# Designing a nanobody against a Thalassovita gene transfer agent protein

The target is a gene transfer agent protein from Thalassovita, or possibly one domain of it: MTYALTAALQEAIYAQLTSDANLAALVDGVFDALPAGVLPQRYVQIGPEQARARSDKTGAGARHVFEVHVVGRDAGFLPVKQAAARVSDLLVDAPLPMSRGHIVSLRFSQAKATRDRSDDSRRITLRFTAQLYDS

The starting binder is a nanobody (VHH): DVQLVESGGGLVQPGGSLRLSCAASESNFRFISMAWYRQGPGEQRELVAVIWTRGRIAYADSVKGRFTISRDNAKNMVYLLMSNLRPEDTAVYYCNRQPRGPWGQGTQVTVSS

Backbone model:
Amino acid sequence: MTYALTAALQEAIYAQLTSDANLAALVDGVFDALPAGVLPQRYVQIGPEQARARSDKTGAGARHVFEVHVVGRDAGFLPVKQAAARVSDLLVDAPLPMSRGHIVSLRFSQAKATRDRSDDSRRITLRFTAQLYDS
Amino acid sequence: DVQLVESGGGLVQPGGSLRLSCAASESNFRFISMAWYRQGPGEQRELVAVIWTRGRIAYADSVKGRFTISRDNAKNMVYLLMSNLRPEDTAVYYCNRQPRGPWGQGTQVTVSS
């Protein structure tokens, strides 16, 4: 039940984030798996995700918590924050088409900004909660 | 479904040139990073060149200065101009969305005297 919707949700998120001209102007790529070797200056990484079954009276729902990361090697946080804001605007309450099931709600939960001094990268981790129904 | 069709490979002498083409059917092509990969006999696929959505480009060290990646978003095309070819460039060349499957059949490049 819950795992059956994970792939559909990931594809829906990828399709949404790769169809927007404003995000495409802010990042060099959107990845649901990081490429081996070379990474660009600023990018979006989809994942990780966790699914947990929600027993409501209908019995077919699941709650998915997933992250979207915006990573960059810019001089400060403003470029990654601008891209992260666009990601949030694209996903919150979005009626994302899914190949299986549908989204009941999609909410922003949390954001965290971190700096990795070893490679001088900055990361915005966005956490979302999606309530899905398998119909 | 996304279809990626590579063409332009062939047999060429060392020092020669080839231009590879990749036709994509994807409707949001201009928003997607594109790359060329290659796989030699008994080897893993390796990245050759990437062109990202904002137009930035990266090459593998082994091909820098010899290969040029480009794209034509109006035609949904990606190109790889290969110059000064060497026998070690012999491989099947693939284009793909970085990093997404499925892989196509690729186009064979053979550099031999």
């Amino acid at each position: 039940m819950t795992y059956a919707l994970t792939a559909a949700l990931q594809e829906a998120i990828y399709a949404q984030l790769t169809s927007d001209a404003n995000l495409a102007a802010l990042v060099d790529g959107v990845f649901d798996a990081l490429p081996a070797g070379v990474l660009p200056q600023r990018y979006v990484q989809i994942g990780p995700e966790q699914a947990r079954a929600r027993s409501d009276k209908t019995g077919a729902g699941a709650r998915h918590v997933f992250e979207v990361h915006v990573v960059g090697r810019d001089a400060g946080f403003l470029p990654v924050k601008q891209a992260a804001a666009r990601v949030s605007d694209l996903l919150v309450d979005a009626p994302l088409p899914m190949s299986r099931g549908h989204i009941v709600s999609l909410r922003f939960s949390q954001a965290k900004a971190t700096r990795d001094r070893s490679d001088d990268s900055r990361r915005i981790t966005l956490r979302f909660t999606a309530q899905l129904y398998d119909s | 479904d996304v279809q990626l069709v590579e063409s332009g490979g062939g047999l060429v002498q060392p020092g020669g040139s080839l231009r590879l083409s990749c036709a994509a059917s994807e409707s949001n092509f201009r928003f997607i990073s594109m790359a060329w990969y290659r796989q030699g006999p008994g080897e893993q696929r390796e990245l050759v060149a990437v062109i990202w959505t904002r137009g930035r480009i990266a090459y593998a060290d082994s091909v820098k200065g010899r290969f040029t990646i480009s794209r034509d978003n109006a035609k949904n095309m990606v190109y790889l101009l290969m110059s000064n070819l060497r026998p070690e460039d012999t491989a099947v060349y693939y284009c793909n969305r970085q990093p997404r499957g499925p892989w196509g059949q690729g186009t064979q490049v053979t550099v031999s005297s």

The site spans a helical region around target Y14, T18 and A24, and a long loop from target V27 to Q41. The loop mixes acidic side chains, nonpolar ones and accessible backbone. Numbering is sequential along each chain, with no antibody scheme applied.

All structures and effects on binding described here are computed, and none has been measured. Each design mutates the parent sequence, meaning the best binder up to that point.

## 1. R56G

Binder R56, in CDR2, only grazes target D28 and Q41. Replacing it with glycine is expected to hurt. No reliable binding pose emerges, and such faint contacts do not explain why. Glycine may make CDR2 too flexible.

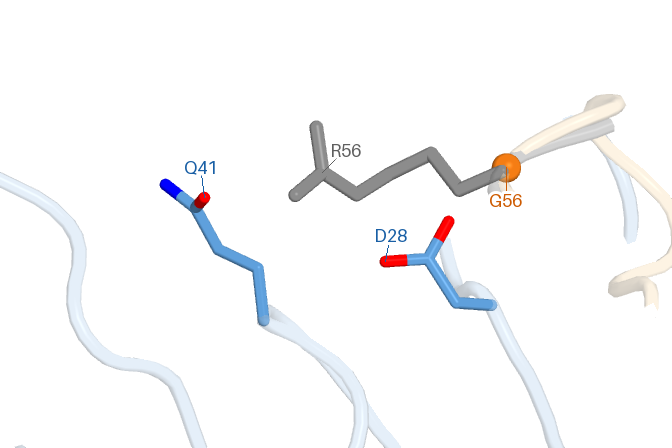
R56G beside target D28 and Q41, with the old side chain in gray, the new in orange and target residues in blue. The close-ups each come from a single predicted structure, whose polar contacts are dashed; the text counts only contacts that most of the models share.

## 2. W52I+P99I

Binder W52, in CDR2, rests against target D28, V38, L39 and P40, while binder P99, in CDR3, meets target F31, A33 and P35. The pair of mutations is predicted to be damaging. The binder cannot be placed with confidence; either branched side chain might fit poorly where a ring sat.

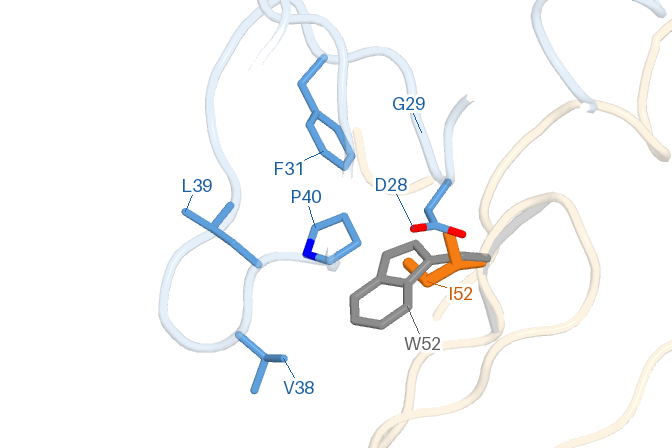
W52I laid onto the parent's pose, near target D28, F31, V38 and P40.

## 3. T53M

In CDR2, binder T53 hydrogen-bonds to the backbone of target V27 and D28, and its own backbone also bonds to the latter. Methionine here is expected to hurt. The pose becomes uncertain, plausibly because a long side chain crowds a place where the main chains run close together.

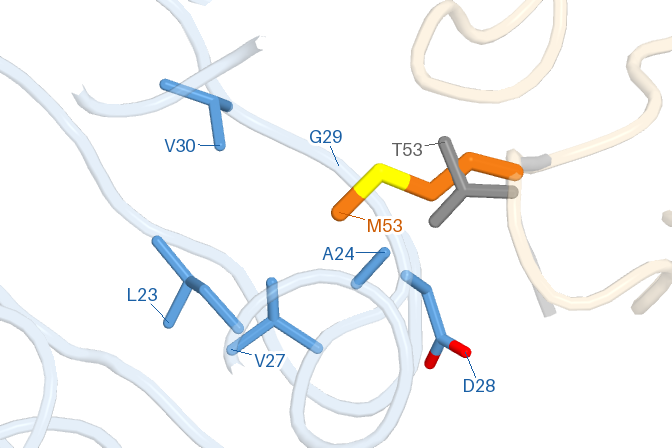
T53M with target A24, V27 and D28.

## 4. S33N+R54Q

Binder S33, in CDR1, hydrogen-bonds to the backbone of target D28. Binder R54, in CDR2, lies along target A25 to D28 and forms a salt bridge with that aspartate, though it is near the like charge of target R42. The combination is predicted to be damaging, and gives no dependable pose. Losing the salt bridge may contribute, but the mutations are not separated here.

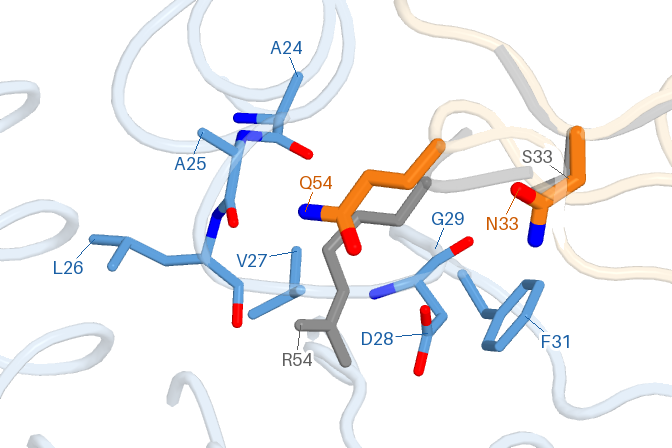
S33N+R54Q laid onto the parent's pose, along target A24 to G29.

## 5. R56T+R100M

Binder R56 brushes target D28 and Q41. Binder R100, in CDR3, forms salt bridges with target E11 and D32 and leans on target Y14. Replacing both arginines is expected to hurt. No clear binding mode remains, perhaps partly because methionine cannot pair with the acidic patch.

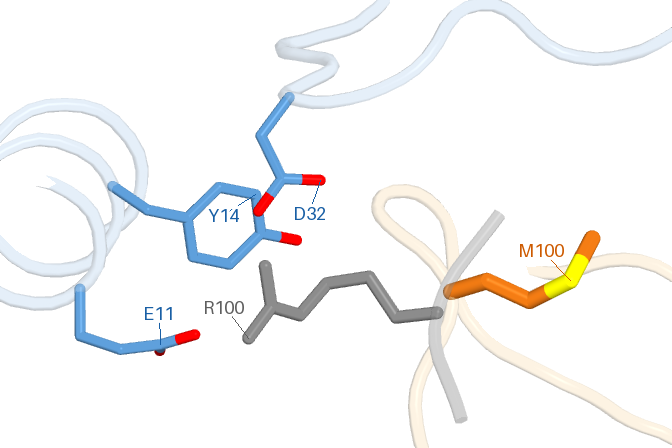
R100M laid onto the parent's pose, with target E11, Y14 and D32.

## 6. W52E

Glutamate replaces the binder tryptophan that covers target D28, V38, L39 and P40. This is predicted to be damaging. The complex is left ill-defined, and the likely reason is that a negative charge suits neither the nonpolar patch nor the aspartate beside it.

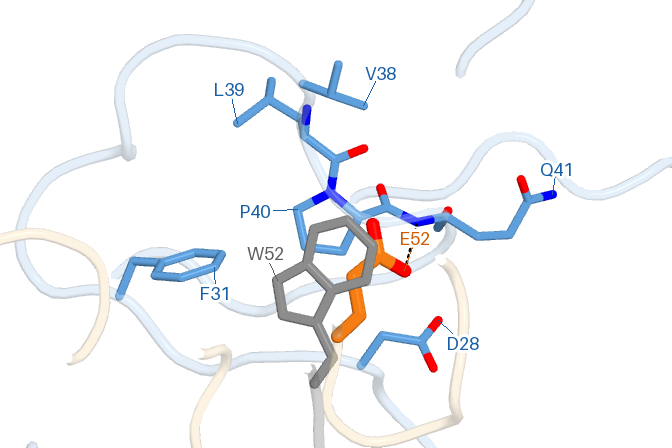
W52E with target D28, F31, V38 and P40.

## 7. Q98N+P99L

In CDR3, binder Q98 touches target P35, and binder P99 touches target F31, A33 and P35. Together the mutations are expected to help, and both enter the parent sequence.

Binder N98 hydrogen-bonds to target Y14 and the backbone of target V30, and sits against target Y14 and F31. Binder L99 retains only target P35, while binder W52 and T53 gain packing on target F31 and D28, respectively. The shorter amide may fit this polar spot better, though neither mutation can be credited alone.

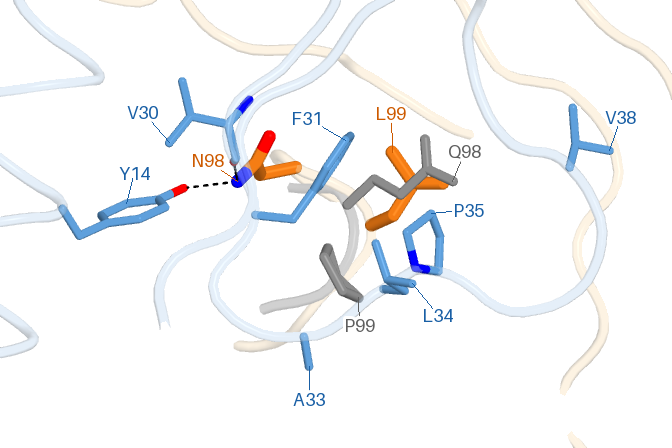
Q98N+P99L with target Y14, V30, F31 and P35.

## 8. R100L

In the new parent sequence, binder R100 lies against target D32 and forms a salt bridge with it. Leucine is predicted to be damaging. It touches target Y14 and D32 but cannot pair charges, which probably matters. Binder S33 also loses its hydrogen bond and binder R54 some packing, although binder L47 reaches target P35.

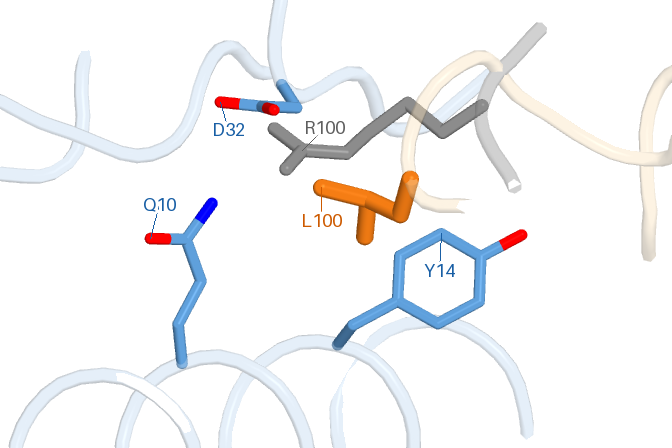
R100L with target Q10, Y14 and D32, the parent laid onto the new pose.

## 9. F31H+R100Y

Binder F31, in CDR1, spreads over target T18 to A21 and A24, and binder R100 pairs with target D32. Changing both is expected to hurt.

Binder H31 bonds to the backbone of target T18 but leaves target S19 and D20. Binder Y100 rests on target Y14 and D32, and binder N98 loses its hydrogen bonds. The missing salt bridge is again a suspect, as is the smaller CDR1 ring.

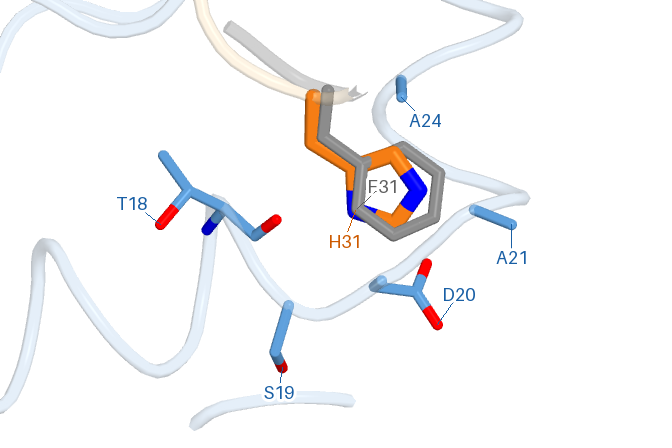
F31H with target T18 to A21 and A24.

## 10. A58Q

Binder A58, in CDR2, scarcely reaches target V38. Glutamine is predicted to be advantageous and is carried forward.

Binder Q58 lies against target V38 and hydrogen-bonds to the backbone of target G37 and L39. Binder R56 now engages target L39 and P40, and binder L99 meets target F31. Securing this end of the loop apparently outweighs the loss of a hydrogen bond from binder S33 and some packing by binder N98 and R100.

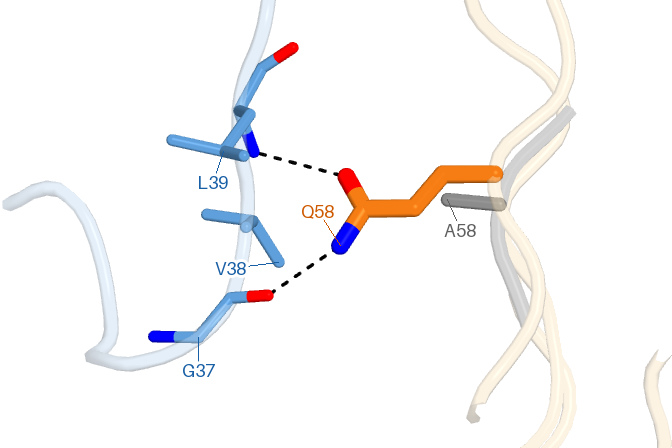
A58Q with target G37, V38 and L39.

## 11. W52I

Binder W52 now contacts target D28, F31, V38 and P40, and this time isoleucine comes alone. It is expected to hurt severely. No trustworthy pose is found, suggesting that hydrophobicity is insufficient and the patch needs a broad, flat ring.

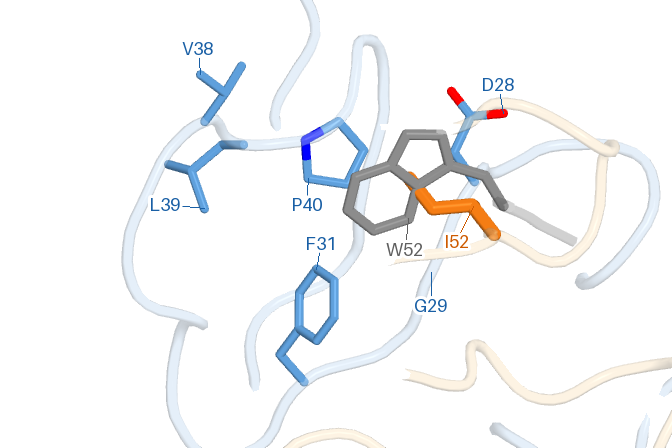
W52I with target D28, F31, V38 and P40.

## 12. S33N

Binder S33 is now in only glancing contact with target D28 and F31. On its own, asparagine is predicted to be damaging. It bonds to the backbone of target D28, but binder T53 loses its main-chain bond and packing there, and binder R56 leaves target P40. The larger side chain may gain its bond by displacing CDR2.

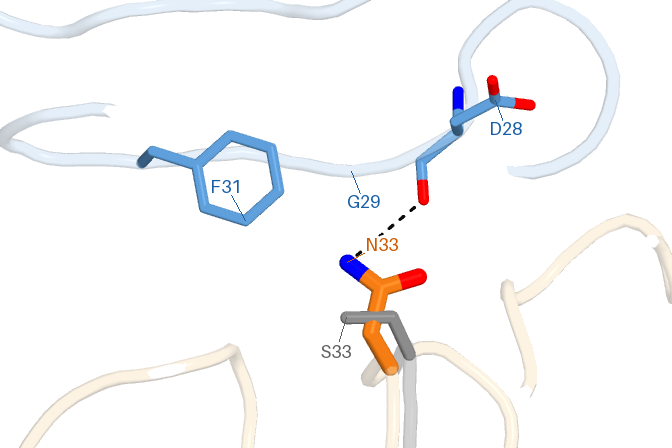
S33N with target D28, G29 and F31.

## 13. W52F

Phenylalanine takes the place of binder W52, which sits on target D28, F31, V38 and P40. The mutation is expected to help, so it joins the parent sequence.

Binder F52 keeps the same partners. Binder S33 regains its bond to the backbone of target D28, although binder R56 leaves target P40. A smaller aromatic ring plausibly eases crowding while preserving the flat face that isoleucine and glutamate lack.

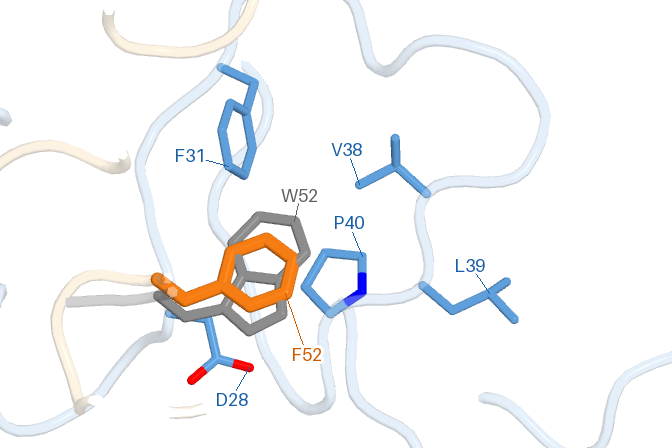
W52F with target D28, F31, V38 and P40.

## 14. F31Y+T53V

Binder F31 covers target T18 to A21 and A24. Binder T53 bonds to the backbone of target V27 and D28 and rests on the latter. The pair is predicted to be tolerated, with no clear gain, and the parent sequence stays unchanged.

Binder Y31 covers the same surface. Binder V53 lacks the hydroxyl but keeps the main-chain bond and touches target A24 and D28, while binder R54 bonds to the backbone of target V27. Valine, unlike methionine, may fit because it resembles threonine in shape.

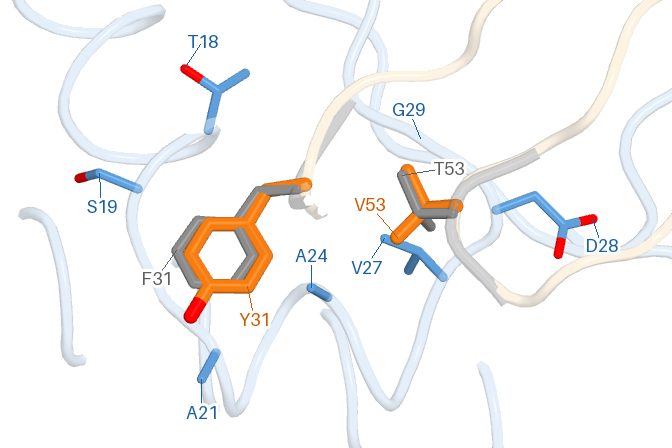
F31Y+T53V with target T18, A21, A24, V27 and D28.

## 15. N28Y+R54Y

Binder N28, in CDR1, touches target S19. Binder R54 runs along target A25 to V27 and pairs with target D28. The two tyrosines are predicted to be highly damaging, leaving no credible pose. Added bulk or the lost salt bridge could be responsible, and neither mutation is isolated.

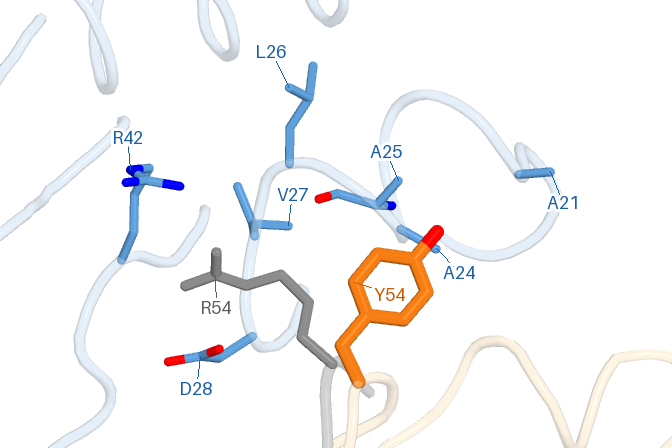
R54Y laid onto the parent's pose, near target A25 to D28 and R42.

## 16. F31Y+L99F

Binder F31 lies over target T18 to A21 and A24, and binder L99 contacts target F31, P35 and V38. This combination is expected to help, and both mutations are kept.

Binder Y31 has unchanged partners, whereas binder F99 adds target L34; binder R100 loses a hydrogen bond to target Y14. Broader nonpolar packing is a plausible explanation, but neither mutation is tested alone.

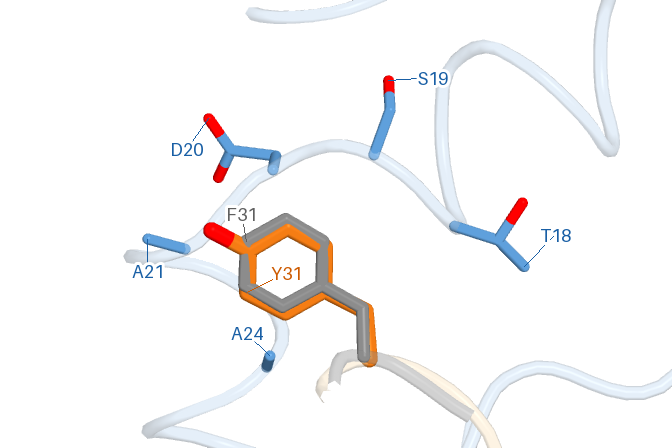
F31Y with target T18 to A21 and A24.

## What this target wants from a binder

Design 16 is the best overall and is predicted to be far better than the start, with a confidently modelled interface. Its net mutations are F31Y+W52F+A58Q+Q98N+P99F.

Final sequence: DVQLVESGGGLVQPGGSLRLSCAASESNFRYISMAWYRQGPGEQRELVAVIFTRGRIQYADSVKGRFTISRDNAKNMVYLLMSNLRPEDTAVYYCNRNFRGPWGQGTQVTVSS

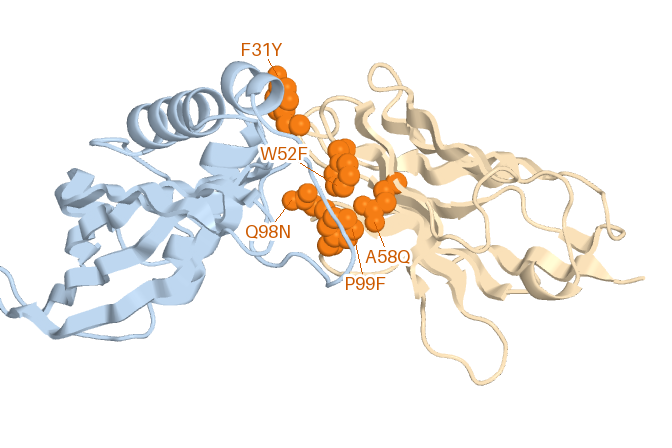
The final complex, with the target in pale blue, the binder in pale orange and side chains that differ from the start as orange spheres.

The predictions favor aromatic rings on the nonpolar surfaces: phenylalanine at binder positions 52 and 99 against the loop around target F31 and V38, and phenylalanine or tyrosine at binder position 31 over target T18 to A24.

They also favor polar side chains sized to reach the target's backbone. Glutamine suits binder position 58, and asparagine appears to suit 98. Binder positions 33 and 53, close to target D28, fare best when compact, as serine and threonine. Arginines remain preferred at binder positions 54 and 100, facing target D28 and D32, and at 56, although the evidence for 54 comes only from paired mutations.

The predictions argue against isoleucine or glutamate at binder position 52, glycine at 56, larger side chains at 33 or 53, and removing the salt bridges. They also caution against any new hydrogen bond that costs the main-chain pairing with target D28.